The starting design was a 65-residue minibinder that lay against its target, a tetratricopeptide repeat protein from Capnocytophaga, mainly through its first two helices and the loop between them.

Target sequence: MRKVIVILCSLCFTFISNAQENEDIASLKENAEKGEVGAQLKLAGYYALGQGGLEQSYEKSFYWTNKAAEQGNTLAQATIGNSYFLGRGVIQSDEKAFYWAKKSAEGNNEIGQSLLATLYFLGKGVAKSNEEGIYWAKKSAEQGFPDAQYLLALCYNEGRGVKKNKQQTIYWLNKACNNPYWLNKNPSYNNSNNKACEMLKKNQVRLFISNERKNIKRNESL

Starting binder sequence: MDTKTREDGVDMVLFAFERMGFTKNKSMPKYDKKIVKRILEIYGIDSYTDEDVEEIYEEVLELIQ

The predicted pose of the binder on its target:
């Protein structure tokens, strides 16, 4: 498994659509025009996914997300950061991704903190720094963001910005694997493809074999 | 593009699209070569053809739930 896989998972998330069967799109648009941040984010999600009878448009999704971000919404700021980093609905820019990721992260949003950590690890829009990457990954992971918990586990497994530590690796893999975060935001989320769970299983098998060796040695000395 | 690199690319693009909220029945992603390329580049896949990118996208569409 490549070191960047969790980084991409953290970067790609913008919305969890809780598509409402009774959502009145005309009312949603009216409230978004009035400046209601919740309506702006719902409308942006519908455009991103082509839901609610709307033609899918990353450009229109970006427009409404940007309105919410300018009003200080920290989730919208993280989403705008991801949009710039991917070039989704906007011309790609690492510098603008860093700007918005930093605003979101300093506003204590866990997705923005994970994005900021990724930008520091990759040196995108900012000089590469494993130290800053670890700092922000820890903040996001401690808030319960599973993608940052997995990223942090990878860092301990490889010694990236921290000394290698098998116990910390297993600890954060367990947190990420057993985390209902994505299921709570999208009931359709397929947790069977959870990379933290796959890696945890590999590490638990190795731990079991090691413990069996210790038990055999102990019994032989009797 | 070798088979392992293609499988890694498909896996990463699939994870990205699922995180964006796309589902097979209601919210299929439009093909966007720039976004697929960007995801591959972030994953560290930097040697591919336009045909590779389109084939990865099409396989992801079949796997997306």
């Amino acid at each position: 498994m490549r070191k960047v896989i969790v980084i991409l998972c953290s970067l790609c998330f913008t919305f969890i659509s809780n598509a409402q069967e009774n959502e009145d799109i005309a009312s949603l648009k009216e409230n978004a025009e009035k400046g209601e941040v919740g309506a702006q984010l719902k409308l942006a999600g519908y455009y991103a996914l082509g839901q609610g009878g709307l033609e899918q448009s990353y450009e229109k999704s970006f427009y409404w997300t940007n309105k919410a971000a300018e009003q200080g919404n920290t989730l919208a700021q993280a989403t705008i950061g991801n949009s710039y980093f991917l070039g989704r609905g906007v011309i790609q820019s690492d510098e603008k991704a860093f700007y918005w990721a930093k605003k979101s992260a300093e506003g204590n949003n866990e997705i923005g903190q994970s994005l900021l950590a990724t930008l520091y690890f990759l040196g995108k829009g900012v000089a590469k720094s494993n130290e800053e990457g670890i700092y922000w990954a820890k903040k996001s992971a401690e808030q319960g963001f599973p993608d940052a918990q997995y990223l942090l586990a990878l860092c301990y497994n490889e010694g990236r910005g921290v000394k290698k530590n098998k116990q910390q690796t297993i600890y954060w893999l367990n947190k990420a694997c057993n985390n209902p975060y994505w299921l709570n935001k999208n009931p359709s989320y397929n947790n069977s493809n959870n990379k933290a769970c796959e890696m945890l299983k590999k590490n638990q098998v190795r731990l079991f074999i090691s413990n069996e060796r210790k038990n055999i040695k102990r019994n032989e000395s009797l | 593009m070798d088979t392992k690199t293609r499988e890694d690319g498909v896996d990463m693009v699939l994870f990205a699209f699922e995180r964006m909220g796309f589902t097979k029945n209601k919210s299929m992603p439009k093909y966007d070569k720039k976004i697929v390329k960007r995801i591959l580049e972030i994953y560290g896949i930097d040697s591919y053809t336009d045909e590779d990118v389109e084939e990865i996208y099409e396989e992801v569409l079949e796997l997306i739930q």

All structures were predicted, and effects on binding were judged by computation, without measurement. Binder helix 1 ran along the target's hydrophobic N-terminal segment and reached target D147, W182 and K195. The loop lay against target L49, and helix 2 met target Q56, Y58 and the region from F85 to D94. Each variant made one substitution in the binder that ranked best at the time, called the incumbent.

R19W replaced a helix 1 arginine that formed a salt bridge with target D147, hydrogen-bonded to Y189 and touched C9 and W182. The variant scored below the starting design. It could not be placed reliably on the target, but losing the positive charge opposite D147 was a plausible cause.

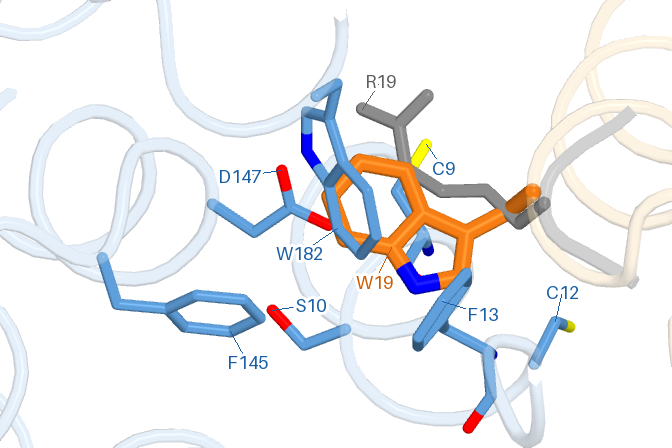
R19W overlaid on the earlier pose near target C9, D147 and W182, with the old side chain gray, the new one orange and target residues blue. Only one of the repeated predictions is pictured each time, with dashes for its possible hydrogen bonds; a bond that most other predictions lack is treated as absent in the text.

R19M exchanged the same arginine for a flexible, uncharged chain. The modelled interface deteriorated, and the binding position was again uncertain. Length and flexibility apparently could not stand in for arginine's polar tip.

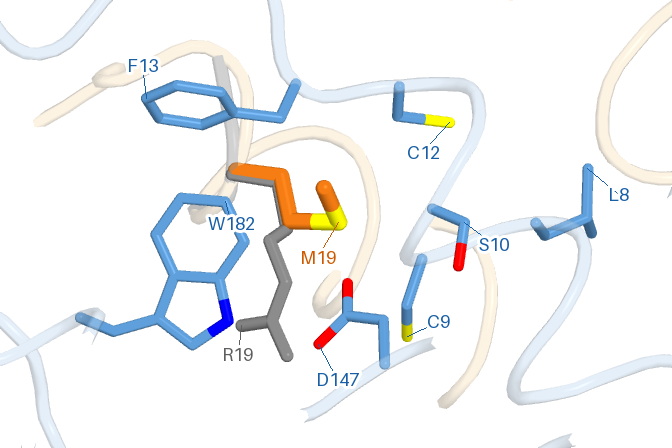
R19M overlaid on the earlier pose, with target C9, C12, D147 and W182.

D11S, also in helix 1, removed an aspartate that formed a salt bridge with target K195. The modelled interface improved greatly, and this variant became the incumbent. Serine only grazed K195, while binder F22 gained contact with target Q56. An exposed salt bridge can contribute little, and a smaller, neutral residue may have let the binder settle better, although the contacts did not explain so large a gain.

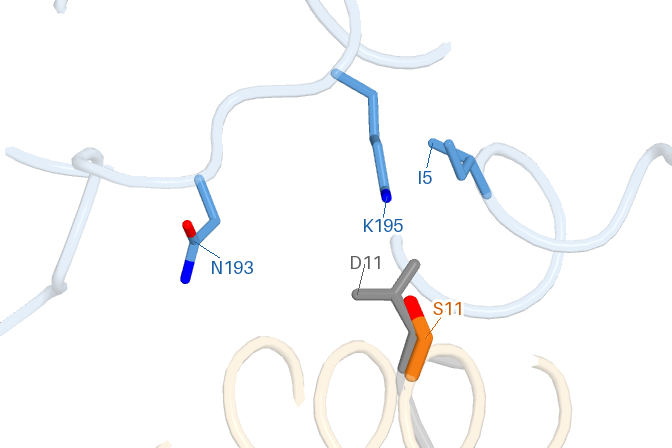
D11S beside target I5, N193 and K195.

F15K put lysine in place of a helix 1 phenylalanine that rested against target L8. It scored far below the incumbent and yielded no dependable arrangement of the complex. A charged group was probably ill suited to the hydrophobic surface that the ring had covered.

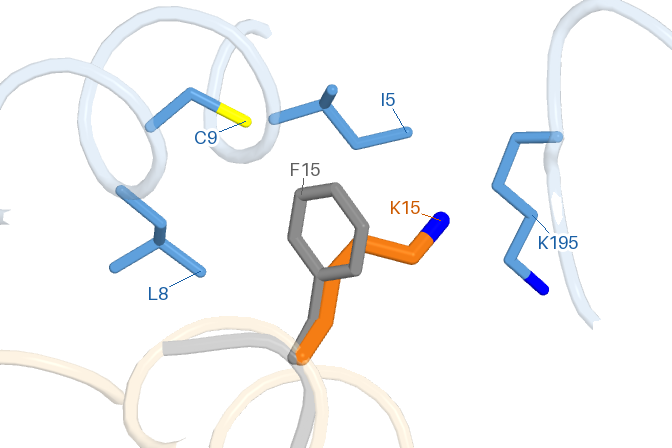
F15K overlaid on the earlier pose, with target I5, L8, C9 and K195.

K30G removed the side chain of a helix 2 lysine that touched target Q56 and shared a backbone hydrogen bond with it. The modelled interface was about as good as before, and the incumbent stayed. Glycine made no persistent contact, and the binder shifted: its F22 left target L49, Q56 and Y58, while its K26 and M28 took up Q56. These neighbours may have compensated for the lysine.

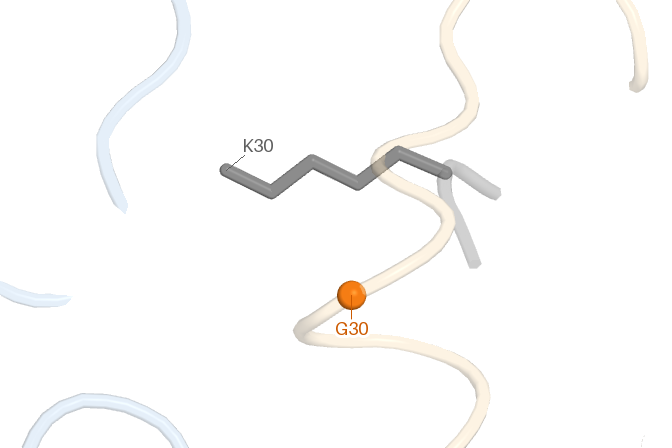
K30G, with the old binder overlaid on the new pose.

T23K lengthened a loop residue that only brushed target N186 and S188. The variant scored about level with the incumbent and was not retained. Lysine lay against S188 and hydrogen-bonded to its backbone, a gain perhaps offset by the cost of ordering a flexible side chain.

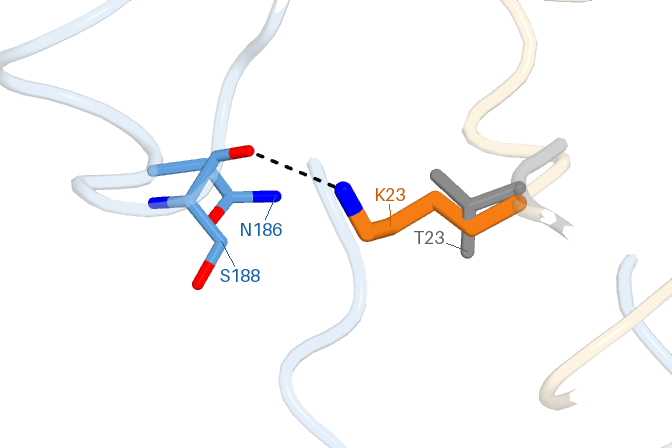
T23K beside target N186 and S188.

K30I placed a branched hydrophobic residue where lysine contacted target Q56. This variant scored below the incumbent. Isoleucine scarcely reached Q56, and despite some gains elsewhere, binder S27 lost target L49 and binder I35 lost target Y58. Since glycine had been tolerated, isoleucine's shape was a likelier cause than the missing charge.

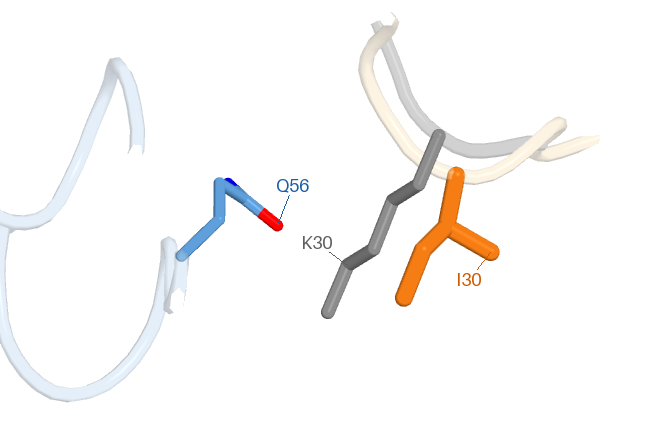
K30I beside target Q56.

R38M altered a helix 2 arginine that formed a salt bridge with target D94, hydrogen-bonded to the F85 backbone and touched L86 and Q92, while lying near the like-charged K124. The modelled interface deteriorated sharply, leaving the binder without a well-defined placement. The arginine's polar bonds appeared to matter much more than any repulsion from K124.

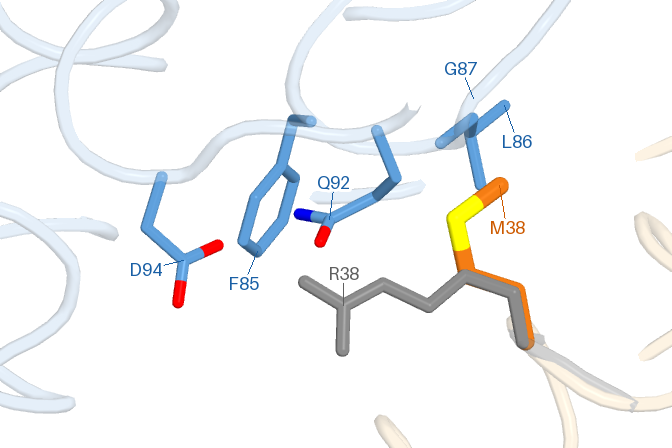
R38M overlaid on the earlier pose, with target F85, L86, Q92 and D94.

E18P introduced proline at a helix 1 glutamate that had no lasting contact with the target. The result scored below the incumbent. Proline touched target Y189, but the binder moved and its F22 lost target L49, Q56 and Y58. Proline lacks the backbone amide hydrogen that a helix uses, so it may have distorted the segment carrying binder R19.

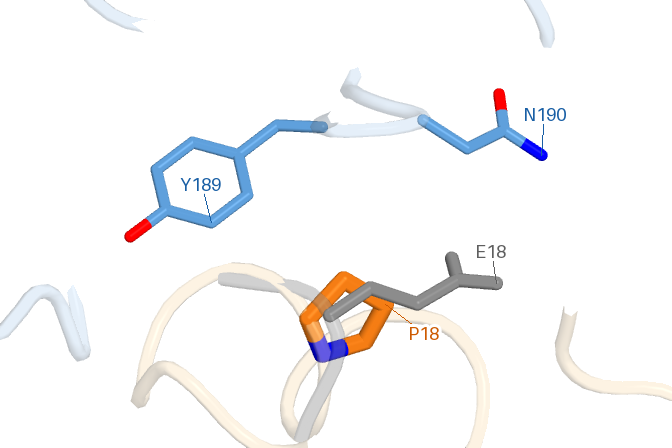
E18P beside target Y189 and N190.

R19Y replaced the arginine that, in this incumbent, paired with target D147, hydrogen-bonded to Y189 and touched C12 and W182. A large deterioration of the modelled interface followed, with no trustworthy binding geometry. Tyrosine can donate a hydrogen bond, but presumably could not reproduce arginine's charged interaction with D147.

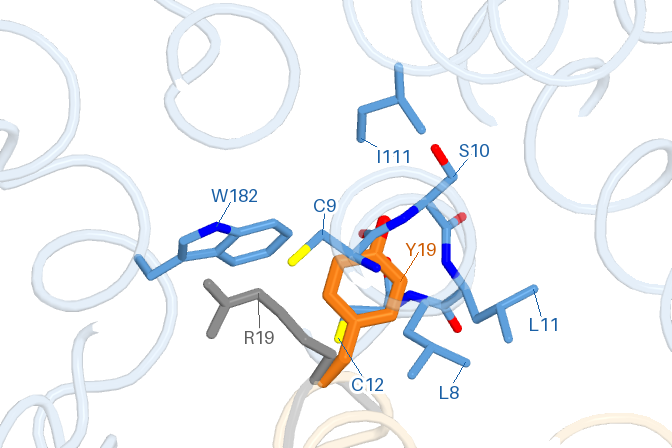
R19Y overlaid on the earlier pose, with target C9, C12, I111 and W182.

Y31Q changed a helix 2 tyrosine that did not consistently touch the target. The modelled interface improved, and the substitution joined D11S in the incumbent. Glutamine lay against target Y58, binder D32 gained a hydrogen bond to Y58, and binder M28 met Q56 and Y58 as binder F22 withdrew from them. The slimmer, polar side chain probably allowed this end of the helix to fit around the target's tyrosine.

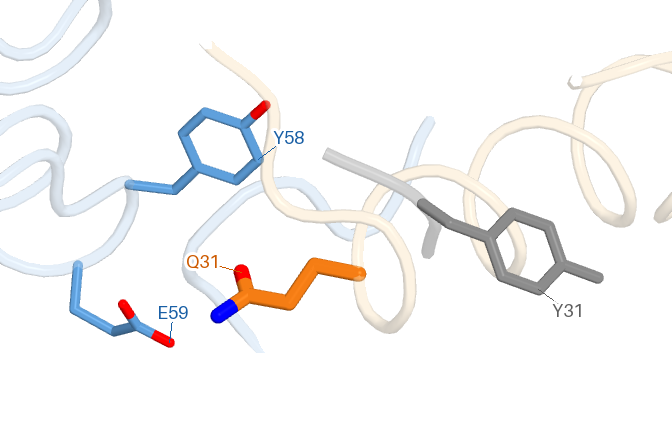
Y31Q near target Y58 and E59, with the old binder overlaid on the new pose.

R19K kept the positive charge of the arginine, which now paired with target D147 and rested against W182. The variant scored far below the incumbent. Lysine preserved the salt bridge and reached target N191 and the Y189 backbone, but the binder shifted and its Q31 and D32 lost target Y58. Charge alone was therefore insufficient. Taken with the tryptophan, methionine and tyrosine variants, this suggested a need for arginine's combination of charge, reach and a flat guanidinium group.

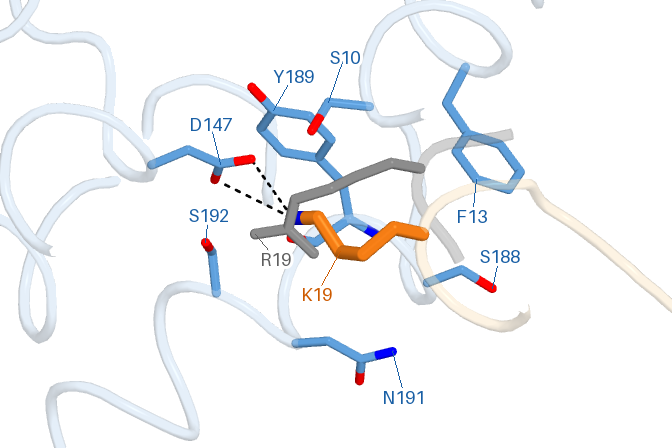
R19K among target D147, Y189 and N191.

E18I replaced the helix 1 glutamate, which by then lay against target Y189. The modelled interface deteriorated. Isoleucine touched target S192 instead, and binder L14 and F15 gained hydrophobic contacts, while binder D32 and R38 lost their packing against target Y58 and F85, respectively. Gains along helix 1 may have come at the expense of helix 2.

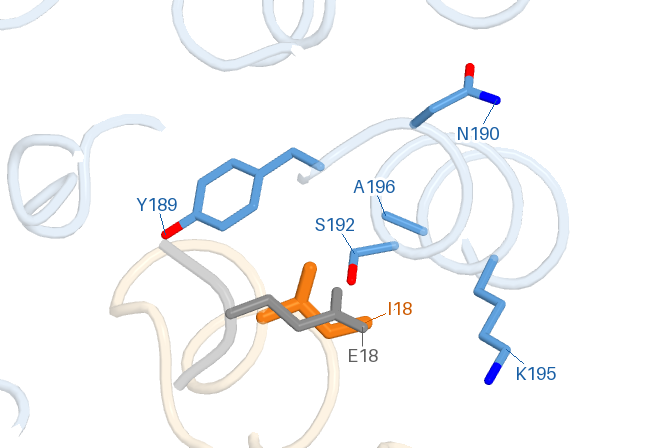
E18I near target Y189, S192 and A196.

K26N shortened a loop lysine that lightly touched target L49, G50 and Q56. It scored essentially the same as the incumbent and was not carried forward. Asparagine settled against L49 and made a backbone hydrogen bond to Q56, but binder D32 and R38 lost some packing, possibly cancelling the benefit.

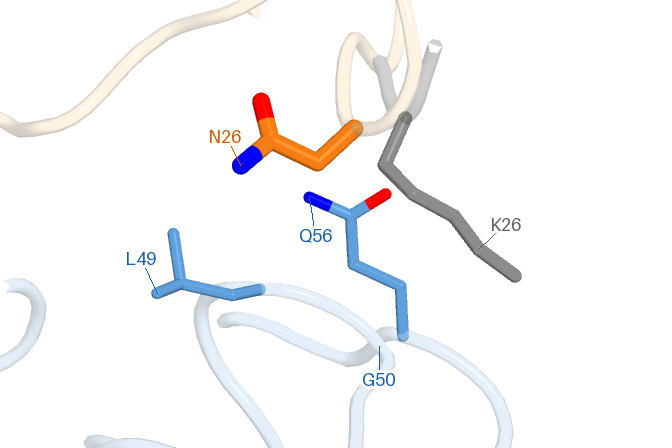
K26N beside target L49, G50 and Q56.

S11Y put a large aromatic residue where serine only skimmed target K195. This variant scored below the incumbent, even though tyrosine made fuller contact with K195. Aspartate and tyrosine had thus both engaged that lysine and both ranked below serine, suggesting that a small residue suited this position better than a direct partner for K195.

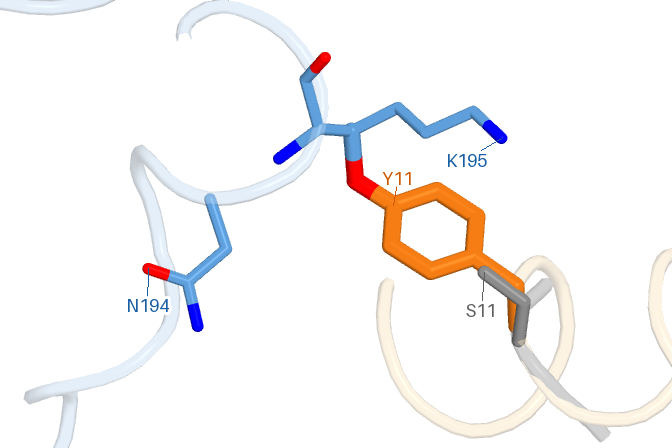
S11Y beside target N194 and K195.

R38K conserved the charge of the arginine that bonded to target D94 and the F85 backbone and touched L86 and Q92. The modelled interface deteriorated severely, and the binder's position could not be established. As neither methionine nor lysine served, the site probably depended on a guanidinium group reaching the carboxylate and the backbone at once.

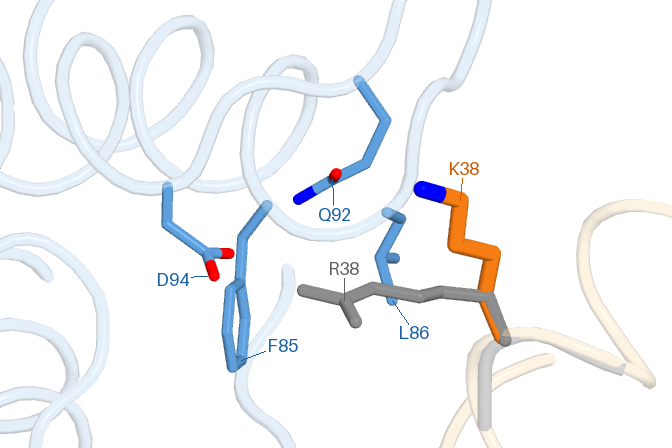
R38K overlaid on the earlier pose, with target F85, L86, Q92 and D94.

D32V replaced the helix 2 aspartate that touched and hydrogen-bonded to target Y58. It scored far below the incumbent, with no reliable placement on the target. Valine's side chain cannot accept that hydrogen bond, and its branching may also have disturbed the start of the helix.

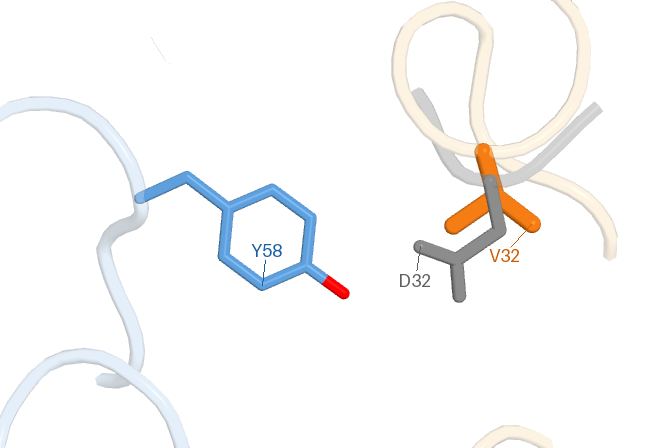
D32V overlaid on the earlier pose, with target Y58.

F22I changed the loop phenylalanine, which now made only marginal contact with target Y58 and R88. The modelled interface improved, making this variant the incumbent. Isoleucine touched those residues just as lightly, but binder K26 gained a backbone hydrogen bond to target Q56, and binder Q31 a hydrogen bond to target E59. The benefit seemed indirect, perhaps arising because a smaller side chain let the loop sit more favorably.

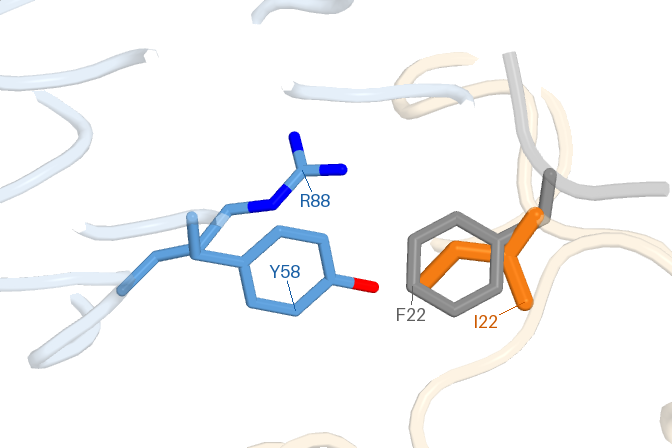
F22I beside target Y58 and R88.

The best design overall carried D11S, F22I and Y31Q. It scored far above the starting design, and its interface was predicted with confidence.

Final binder sequence: MDTKTREDGVSMVLFAFERMGITKNKSMPKQDKKIVKRILEIYGIDSYTDEDVEEIYEEVLELIQ

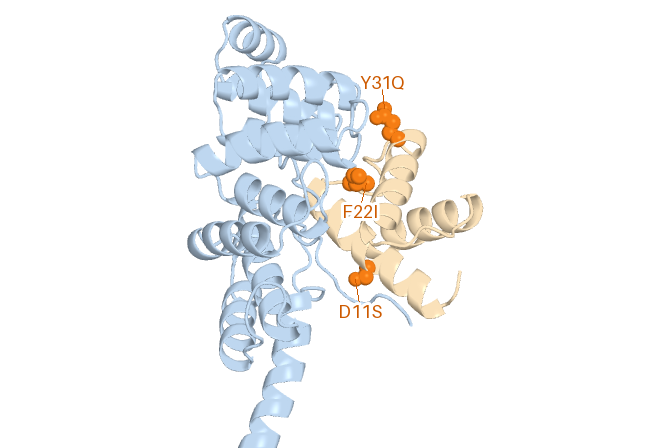
The final complex, with the target pale blue, the binder pale orange and the side chains that differ from the start as orange spheres.

The predictions favored a binder anchored by two arginines: R19 against target D147 and W182, and R38 against target D94 and the F85 backbone. They also favored hydrophobic F15 over lysine, and polar residues at binder positions 31 and 32, with glutamine and aspartate engaging target Y58 and the glutamine also reaching E59. A small, neutral serine was preferred at binder position 11, and isoleucine over phenylalanine at 22, although neither made much contact itself. Binder positions 23 and 26 tolerated the polar substitutions tried, and position 30 tolerated glycine.

The predictions disfavored every replacement tried for the two arginines, including lysine, as well as valine at binder position 32, proline or isoleucine at 18, isoleucine at 30, and aspartate or tyrosine at 11. An added local contact was a poor guide to the outcome; the favored design kept both arginine anchors while seating the loop and the start of helix 2 around target Q56, Y58 and E59.